# A minibinder against a bacterial RNase H domain

The starting design was a 67-residue minibinder set against a bacterial RNase H type-1 domain-containing protein.

Target sequence: MPNLMLFTDGSVDTKTRVGFGAYLAVENIDSPLSDLLATVKVKPFENTSSTRLELQTLLWAINEVLLANTEQTQRVIIYSDSQNIVGLPARRAGLEQRDYCANSGKRLNNADLYQQFYGMMDRCTCTLIKLDGHKPAREKDTLDKVYALVDKTSRAALRHFNHPRMDYEFR

Starting binder sequence: MKKLTFDEQIEKVKKFIAKEFPYPPNASADSSFDYYLKKGYLDPDGLEDLFEVFGEDEFFKWLRNIR

Here is the predicted structure of the unmutated complex.
């Protein structure tokens, strides 16, 4: 079964705590960018932050692709520019050992999402790959260009929400 | 070990950013921090979690390599 390539990103307004997550899921990236752009999905999230939003977006996207495939063998390659997301698997043992609590005994702010992330990893064969989100345009390969579609879509959705007018330049 | 409030932790992060990678190069600590928040590199809830998990020294080693 071919690997599913999943690209996720989000944009949040830290004052309103409203953000927009976006994802693109494809088996290959050789299609024209305009065709790939048309498949990007977008969802609002309320009372969130940048790290929460990235986790919420990833969990939402994975749930959607797993619902579309009832077989439990889907292999997913997840592309993200977030060092925090990509580093989360290595933190599992430490988080579980402390029962997702701070030294004070207070539950960590994002404990619910860390637990959901690790539960997702148990339900699917997932590999996370870090992308460099700051490459100059001329240095971007195909993966970088596809990721940029998702990044731009999330940011455009937030701008439209903040400035409610039609954005006819966004495709 | 000194106990820092969340606000004091954030002020340490701002000073670190202003010293190590301000954006743009002449920006204030508050402006630089706001830039990295908006770009999604930083998030107060996530920073607080990482302070707890890493401890201060390891946290700032991690932060130096964030971008």

The binder's third helix lay along a target loop. From that helix, Asp49 hydrogen-bonded to the target's Asn109, Asn110 and Tyr114, Glu48 formed a salt bridge with Lys106, and Glu52 rested against Ala102 and Leu108. In the preceding binder loop, Asp43 engaged the target's Ser49, Ser50 and Thr51. Elsewhere, the binder's Phe54 met Arg91, Trp62 met Gln83, and Tyr41 and Arg67 met His134.

Every structure and effect on binding here was computed, not measured. Each candidate was built from and compared with the incumbent, the best design up to that point.

## L42H and D45Q

The binder was modified through L42H and D45Q, and its predicted affinity fell. Loop residue Leu42 had hydrogen-bonded through its backbone to the target's Ser50, as had Asp45, in the third helix, to Asn109. Backbone bonds can survive a substitution, but this candidate could not be placed reliably, and either change might have been responsible.

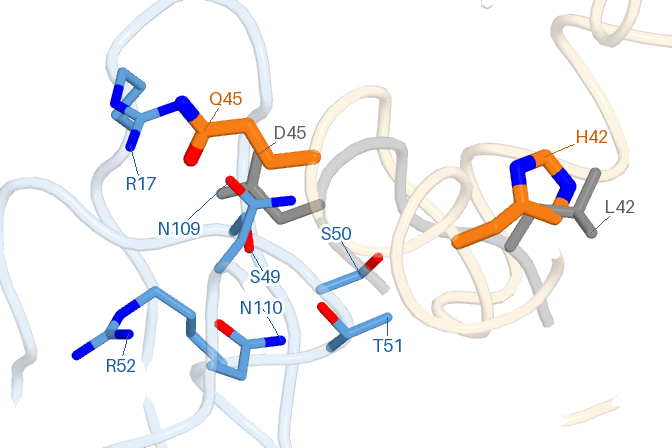
L42H and D45Q near the target's Ser50 and Asn109, with old side chains gray, new ones orange and target residues blue. Here and below, any dashes link polar atoms that lie close in one sampled model; a bond that most other predictions lack is treated as absent in the text.

## A27V and G55P

The thing to know about A27V and G55P is that together they strengthened the predicted interaction. Neither loop position held a steady target contact before or after. The pose shifted, and the binder's Arg67 moved from the target's His134 to Thr14. Proline may have helped by stiffening its loop, though neither substitution was tested alone. Both were carried forward.

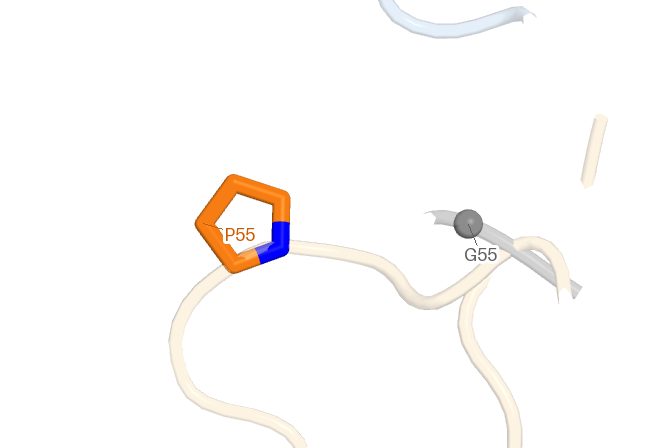
G55P, with the old binder laid onto the new pose and no target residue close enough to draw.

## E20K

The E20K variant was predicted to bind far worse. Glu20, in the first helix, had only grazed the target's Gln83, yet lysine left no dependable pose. So faint a contact does not explain the loss, though charge reversal might have disturbed the binder itself.

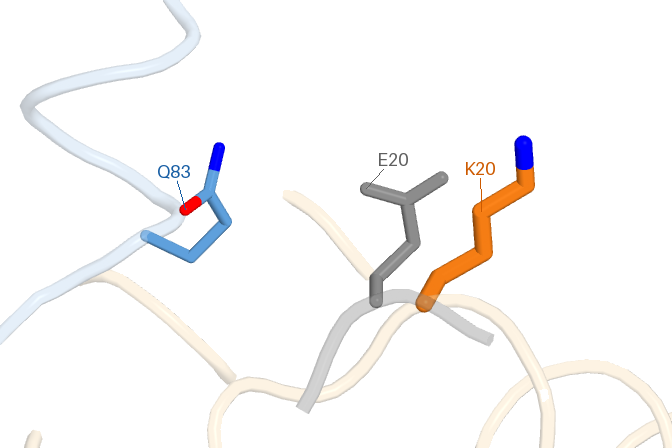
E20K near the target's Gln83, overlaid on the incumbent's pose.

## F21S

With F21S, computed affinity dropped sharply. The ring of loop residue Phe21 had leaned on the target's Gln83, and with serine the binder's placement became uncertain. A small polar side chain presumably could not replace that broad surface or any support it gave the fold.

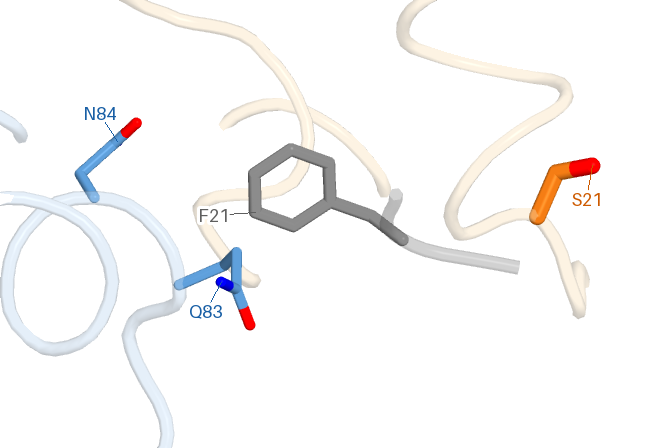
F21S beside the target's Gln83 and Asn84, overlaid on the incumbent's pose.

## Y35T and R67Y

Together, Y35T and R67Y greatly weakened the modelled interaction. In the incumbent, Tyr35 of the second helix lay against the target's His134 and hydrogen-bonded to it, while the terminal Arg67 touched Thr14. No reliable complex emerged. Threonine may have lacked tyrosine's reach, but the two effects could not be separated.

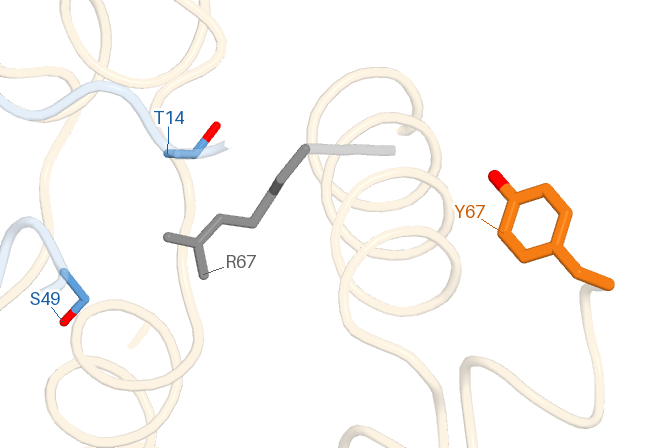
R67Y near the target's Thr14 and Ser49, overlaid on the incumbent's pose.

## K38D

The K38D variant was expected to bind better. Lys38, in the second helix, had no steady partner, while aspartate just reached the target's Thr14. The pose shifted: the binder's Gly40 and Glu52 gained backbone hydrogen bonds to Ser50 and Arg98 respectively, Asp43 settled against Ser49, and Arg67 left Thr14. The benefit plausibly came from this reseating, and the candidate became the incumbent.

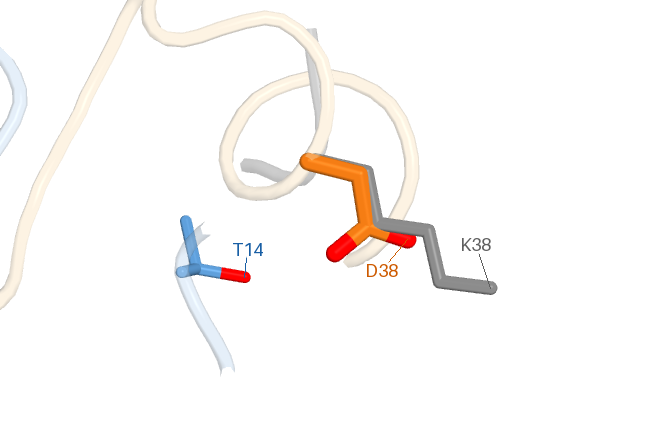
K38D beside the target's Thr14, with the old binder laid onto the new pose.

## L42F and E48K

L42F and E48K lowered the predicted affinity. Phenylalanine skimmed the target's Ser50 just as leucine had, while lysine lost Glu48's hydrogen bond to Asn109 and brought positive charge to a site near the target's Lys106. The binder's Gly40 also lost its bond to Ser50, and Tyr41 its packing on His134. New contacts with the target's Thr14, Thr51 and Asn110 apparently did not compensate.

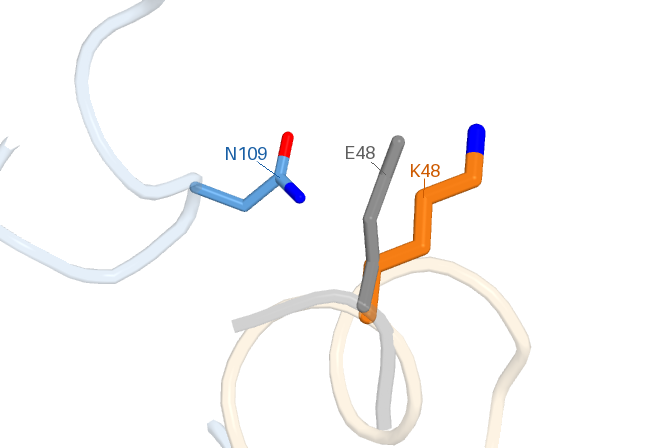
E48K beside the target's Asn109.

## D49V

D49V severely weakened the computed interaction. Asp49 had nestled against the target's Leu108, Asn109 and Tyr114, hydrogen-bonding to the backbone of Asn109 and Asn110 and to the side chains of Asn109 and Tyr114. Valine's side chain cannot accept hydrogen bonds, which likely explains why no convincing pose remained.

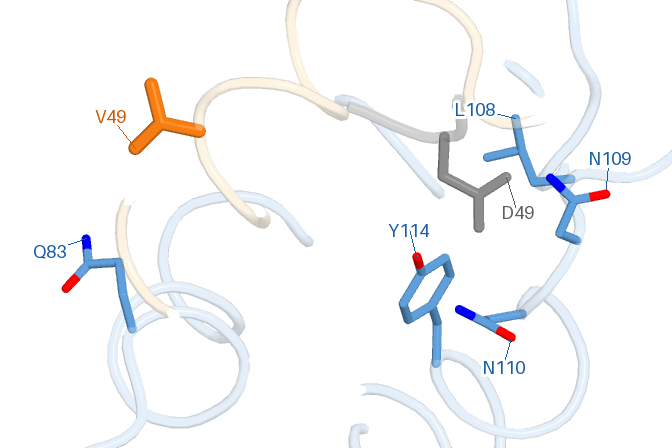
D49V among the target's Leu108, Asn109, Asn110 and Tyr114, overlaid on the incumbent's pose.

## Q9M, F51Y and F60L

The variant carrying Q9M, F51Y and F60L was predicted to bind better. These positions, in the first, third and fourth helices, had no lasting contact with the target in either form. The binder's Asp43 gained packing against Thr51, perhaps through an adjustment within the fold. No substitution could be credited individually, and all three were kept.

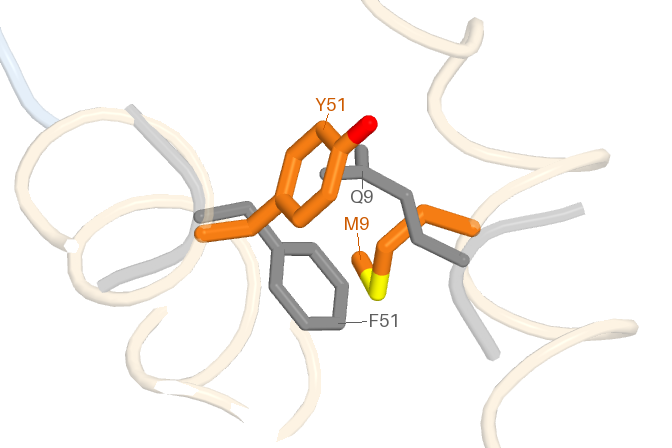
Q9M and F51Y, with no target residue close enough to draw.

## E52I

Under E52I, predicted affinity fell steeply. Isoleucine preserved Glu52's packing against the target's Ala102 and Leu108 but lost its hydrogen bond to the Asn103 backbone. The binder's Glu48 regained its salt bridge with Lys106. The result suggested that position 52 needed its polar tip as well as nonpolar contact.

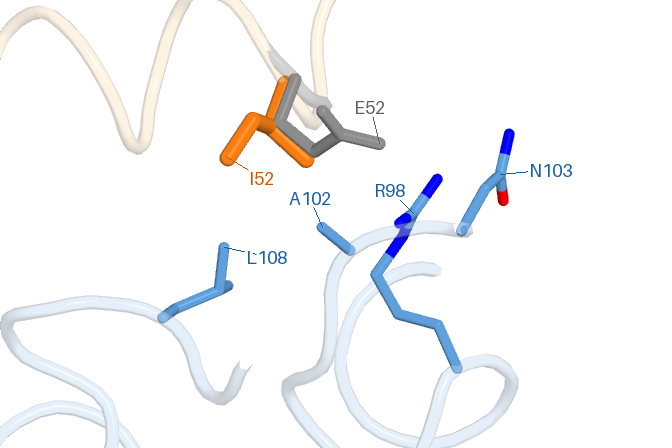
E52I among the target's Arg98, Ala102, Asn103 and Leu108.

## D49M

D49M greatly weakened the predicted interaction, and the binder had no trustworthy placement. Methionine is longer and more flexible than valine, but it is still a poor partner for the target's Asn109, Asn110 and Tyr114. Two differently shaped nonpolar replacements thus pointed to the importance of aspartate's carboxylate.

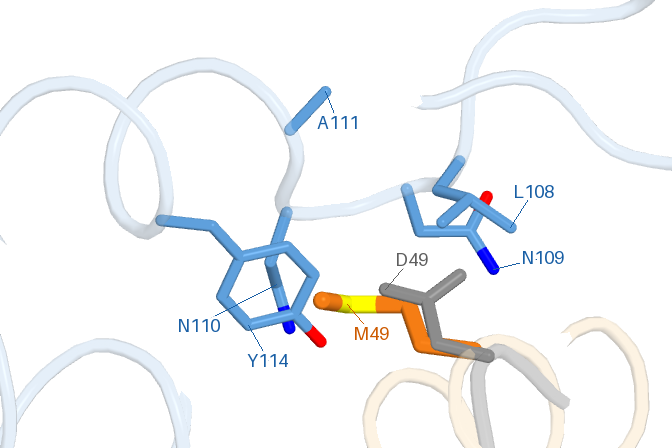
D49M near the target's Leu108, Asn109, Asn110 and Tyr114, overlaid on the incumbent's pose.

## W62L

The W62L variant was computed to bind far worse. Trp62, in the fourth helix, had covered the target's Gln83 and made a backbone hydrogen bond to it, whereas leucine hardly reached it. Hydrogen bonds from the binder's Asp38 to Thr14 and Tyr41 to His134 also disappeared, although the Glu48–Lys106 salt bridge formed. The large indole may have helped seat the whole binder.

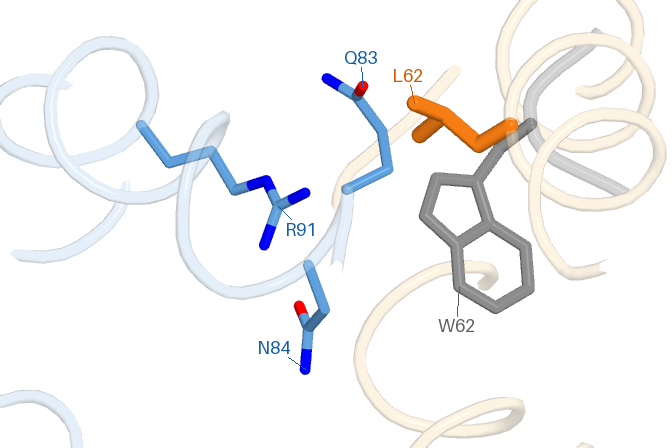
W62L near the target's Gln83, Asn84 and Arg91.

## E52Q and I66A

With E52Q and I66A, modelled affinity dropped a long way. Glutamine kept the target's Ala102 and made a backbone hydrogen bond to Arg98, but lost Leu108 and the Asn103 bond. In the fourth helix, alanine gave up Ile66's glancing contacts with Gln83 and His134. The binder's Asp38 lost its bond to Thr14 and Tyr41 its hold on His134, while Glu48 paired with Lys106. Losing the charge at position 52 may have mattered, but I66A clouded that inference.

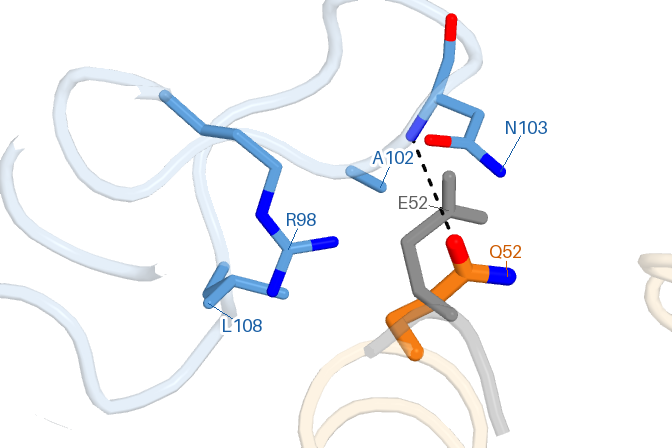
E52Q among the target's Arg98, Ala102, Asn103 and Leu108.

## K3Y and L37Q

K3Y and L37Q weakened the predicted interaction substantially. Near the binder's N-terminus, tyrosine lost Lys3's faint contact with the target's Asn103. In the second helix, glutamine brushed Thr14 as Leu37 had. The clearer losses lay elsewhere: the binder's Leu42 no longer bonded to Ser50, and Glu52 let go of the Asn103 backbone and Leu108. The damage therefore seemed indirect.

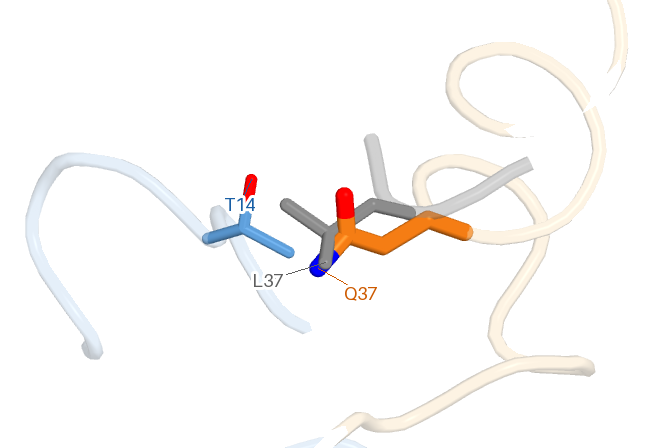
L37Q beside the target's Thr14.

## E48L and F54L

The variant with E48L and F54L was expected to bind worse. Leu48 could not keep glutamate's hydrogen bond to the target's Asn109, while Leu54, in the loop after the third helix, still lay against Arg91. Hydrogen bonds from the binder's Asp38 to Thr14, Tyr41 to His134 and Leu42 to Ser50 also went. As with E48K, a second substitution left position 48's share uncertain.

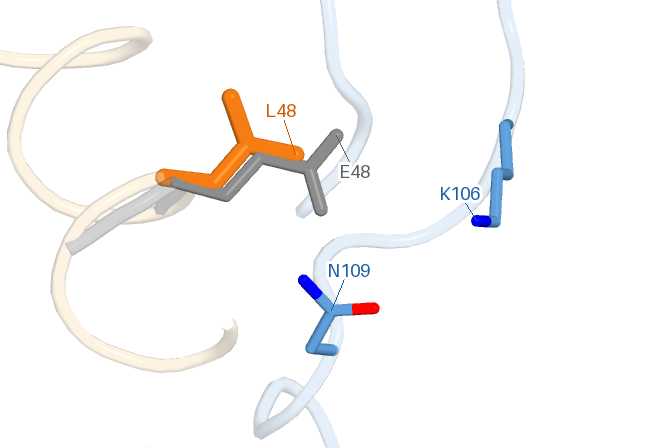
E48L near the target's Lys106 and Asn109.

## D38E and E52T

D38E and E52T cut the computed affinity sharply. The longer Glu38 lost aspartate's hydrogen bond to the target's Thr14. Thr52, like isoleucine, stayed against Ala102 and Leu108 without bonding to Asn103, perhaps because it was too short. Either loss could have contributed, and the Glu48–Lys106 salt bridge appeared again without offsetting them.

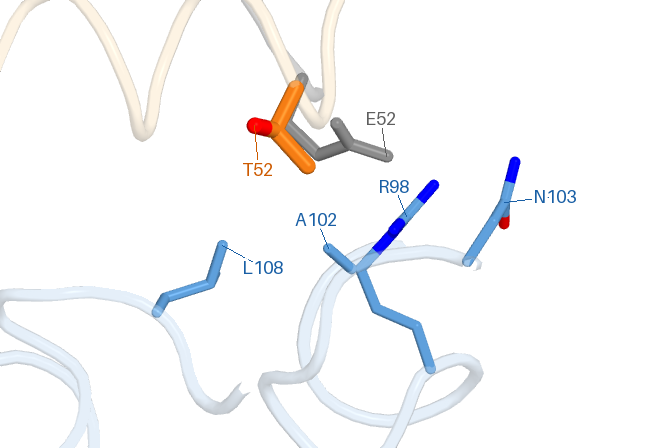
E52T among the target's Arg98, Ala102, Asn103 and Leu108.

## F54M

F54M strengthened the predicted interaction. Methionine lay against the target's Arg91 as phenylalanine had, while the binder's Leu42 lost its backbone bond to Ser50 and Asp43 its packing on Thr51. These contacts did not explain the gain, though a flexible chain may have fitted the arginine more comfortably. This candidate became the incumbent.

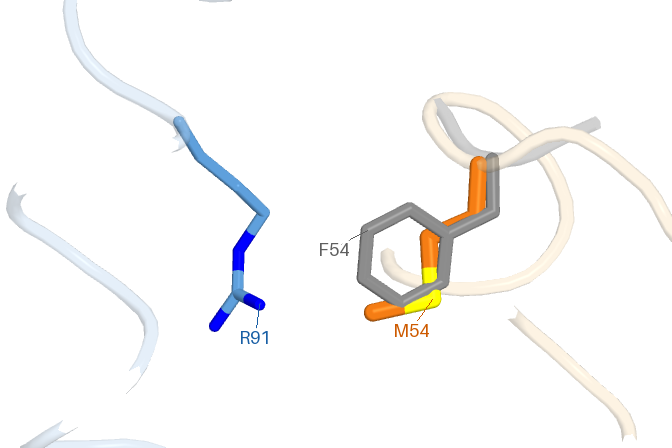
F54M beside the target's Arg91.

## L42T, D49V and E52H

The variant combining L42T, D49V and E52H was predicted to bind far worse, and its pose could not be established. Leu42 had scarcely met the target's Ser50, but Asp49 had held its network around Asn109, and Glu52 had hydrogen bonds to Asn103 and a salt bridge with Arg98. D49V had already been enough to unsettle the complex, so little could be learned about the other two substitutions.

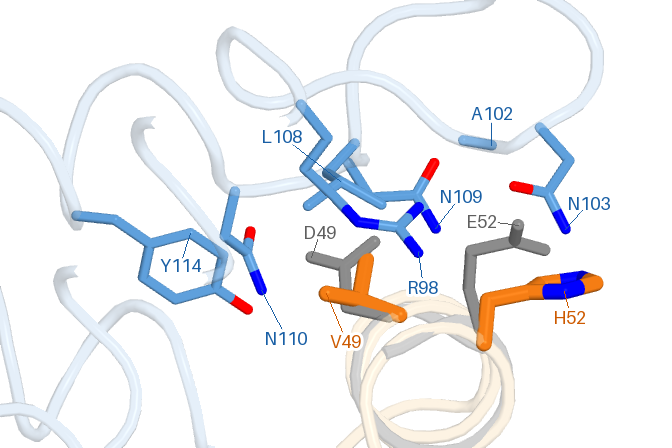
D49V and E52H near the target's Arg98, Asn103, Asn109 and Tyr114, overlaid on the incumbent's pose.

## The final design

The best design overall carried Q9M, A27V, K38D, F51Y, F54M, G55P and F60L. It was predicted to bind far better than the start, with a confidently modelled interface. Of the substituted residues, only Asp38 and Met54 made steady target contacts.

Final binder sequence: MKKLTFDEMIEKVKKFIAKEFPYPPNVSADSSFDYYLDKGYLDPDGLEDLYEVMPEDEFLKWLRNIR

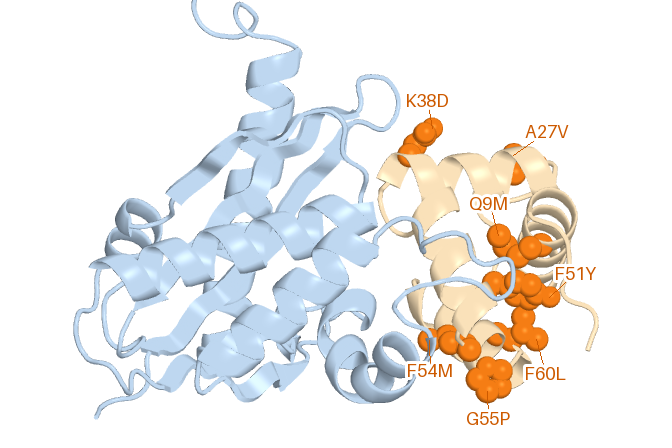
The final complex, with the target pale blue, the binder pale orange and side chains that differ from the start as orange spheres.

## What this target wants from a binder

The predictions favored acidic side chains on the binder's third helix. Asp49 supplied a short carboxylate for the target's Asn109, Asn110 and Tyr114, while Glu52 reached Arg98 and Asn103 across Ala102 and Leu108. Support came from the binder's Asp45 and Glu48 at Asn109, and Val53 against Arg98 and Leu108.

Around that center, they favored a large aromatic at binder position 62 against Gln83, phenylalanine at 21, methionine at 54 against Arg91, and aspartate at 38 beside Thr14. The binder's Gly40 and Asp43 held the target's Ser49–Thr51 stretch, though neither was varied.

The predictions argued against nonpolar residues at binder positions 49 and 52, shrinking Phe21 or Trp62, and reversing Glu20's charge. Replacing Glu48 also looked unfavorable, though it was never tested alone. The Glu48–Lys106 salt bridge was a poor guide, since it returned in several candidates predicted to bind far worse.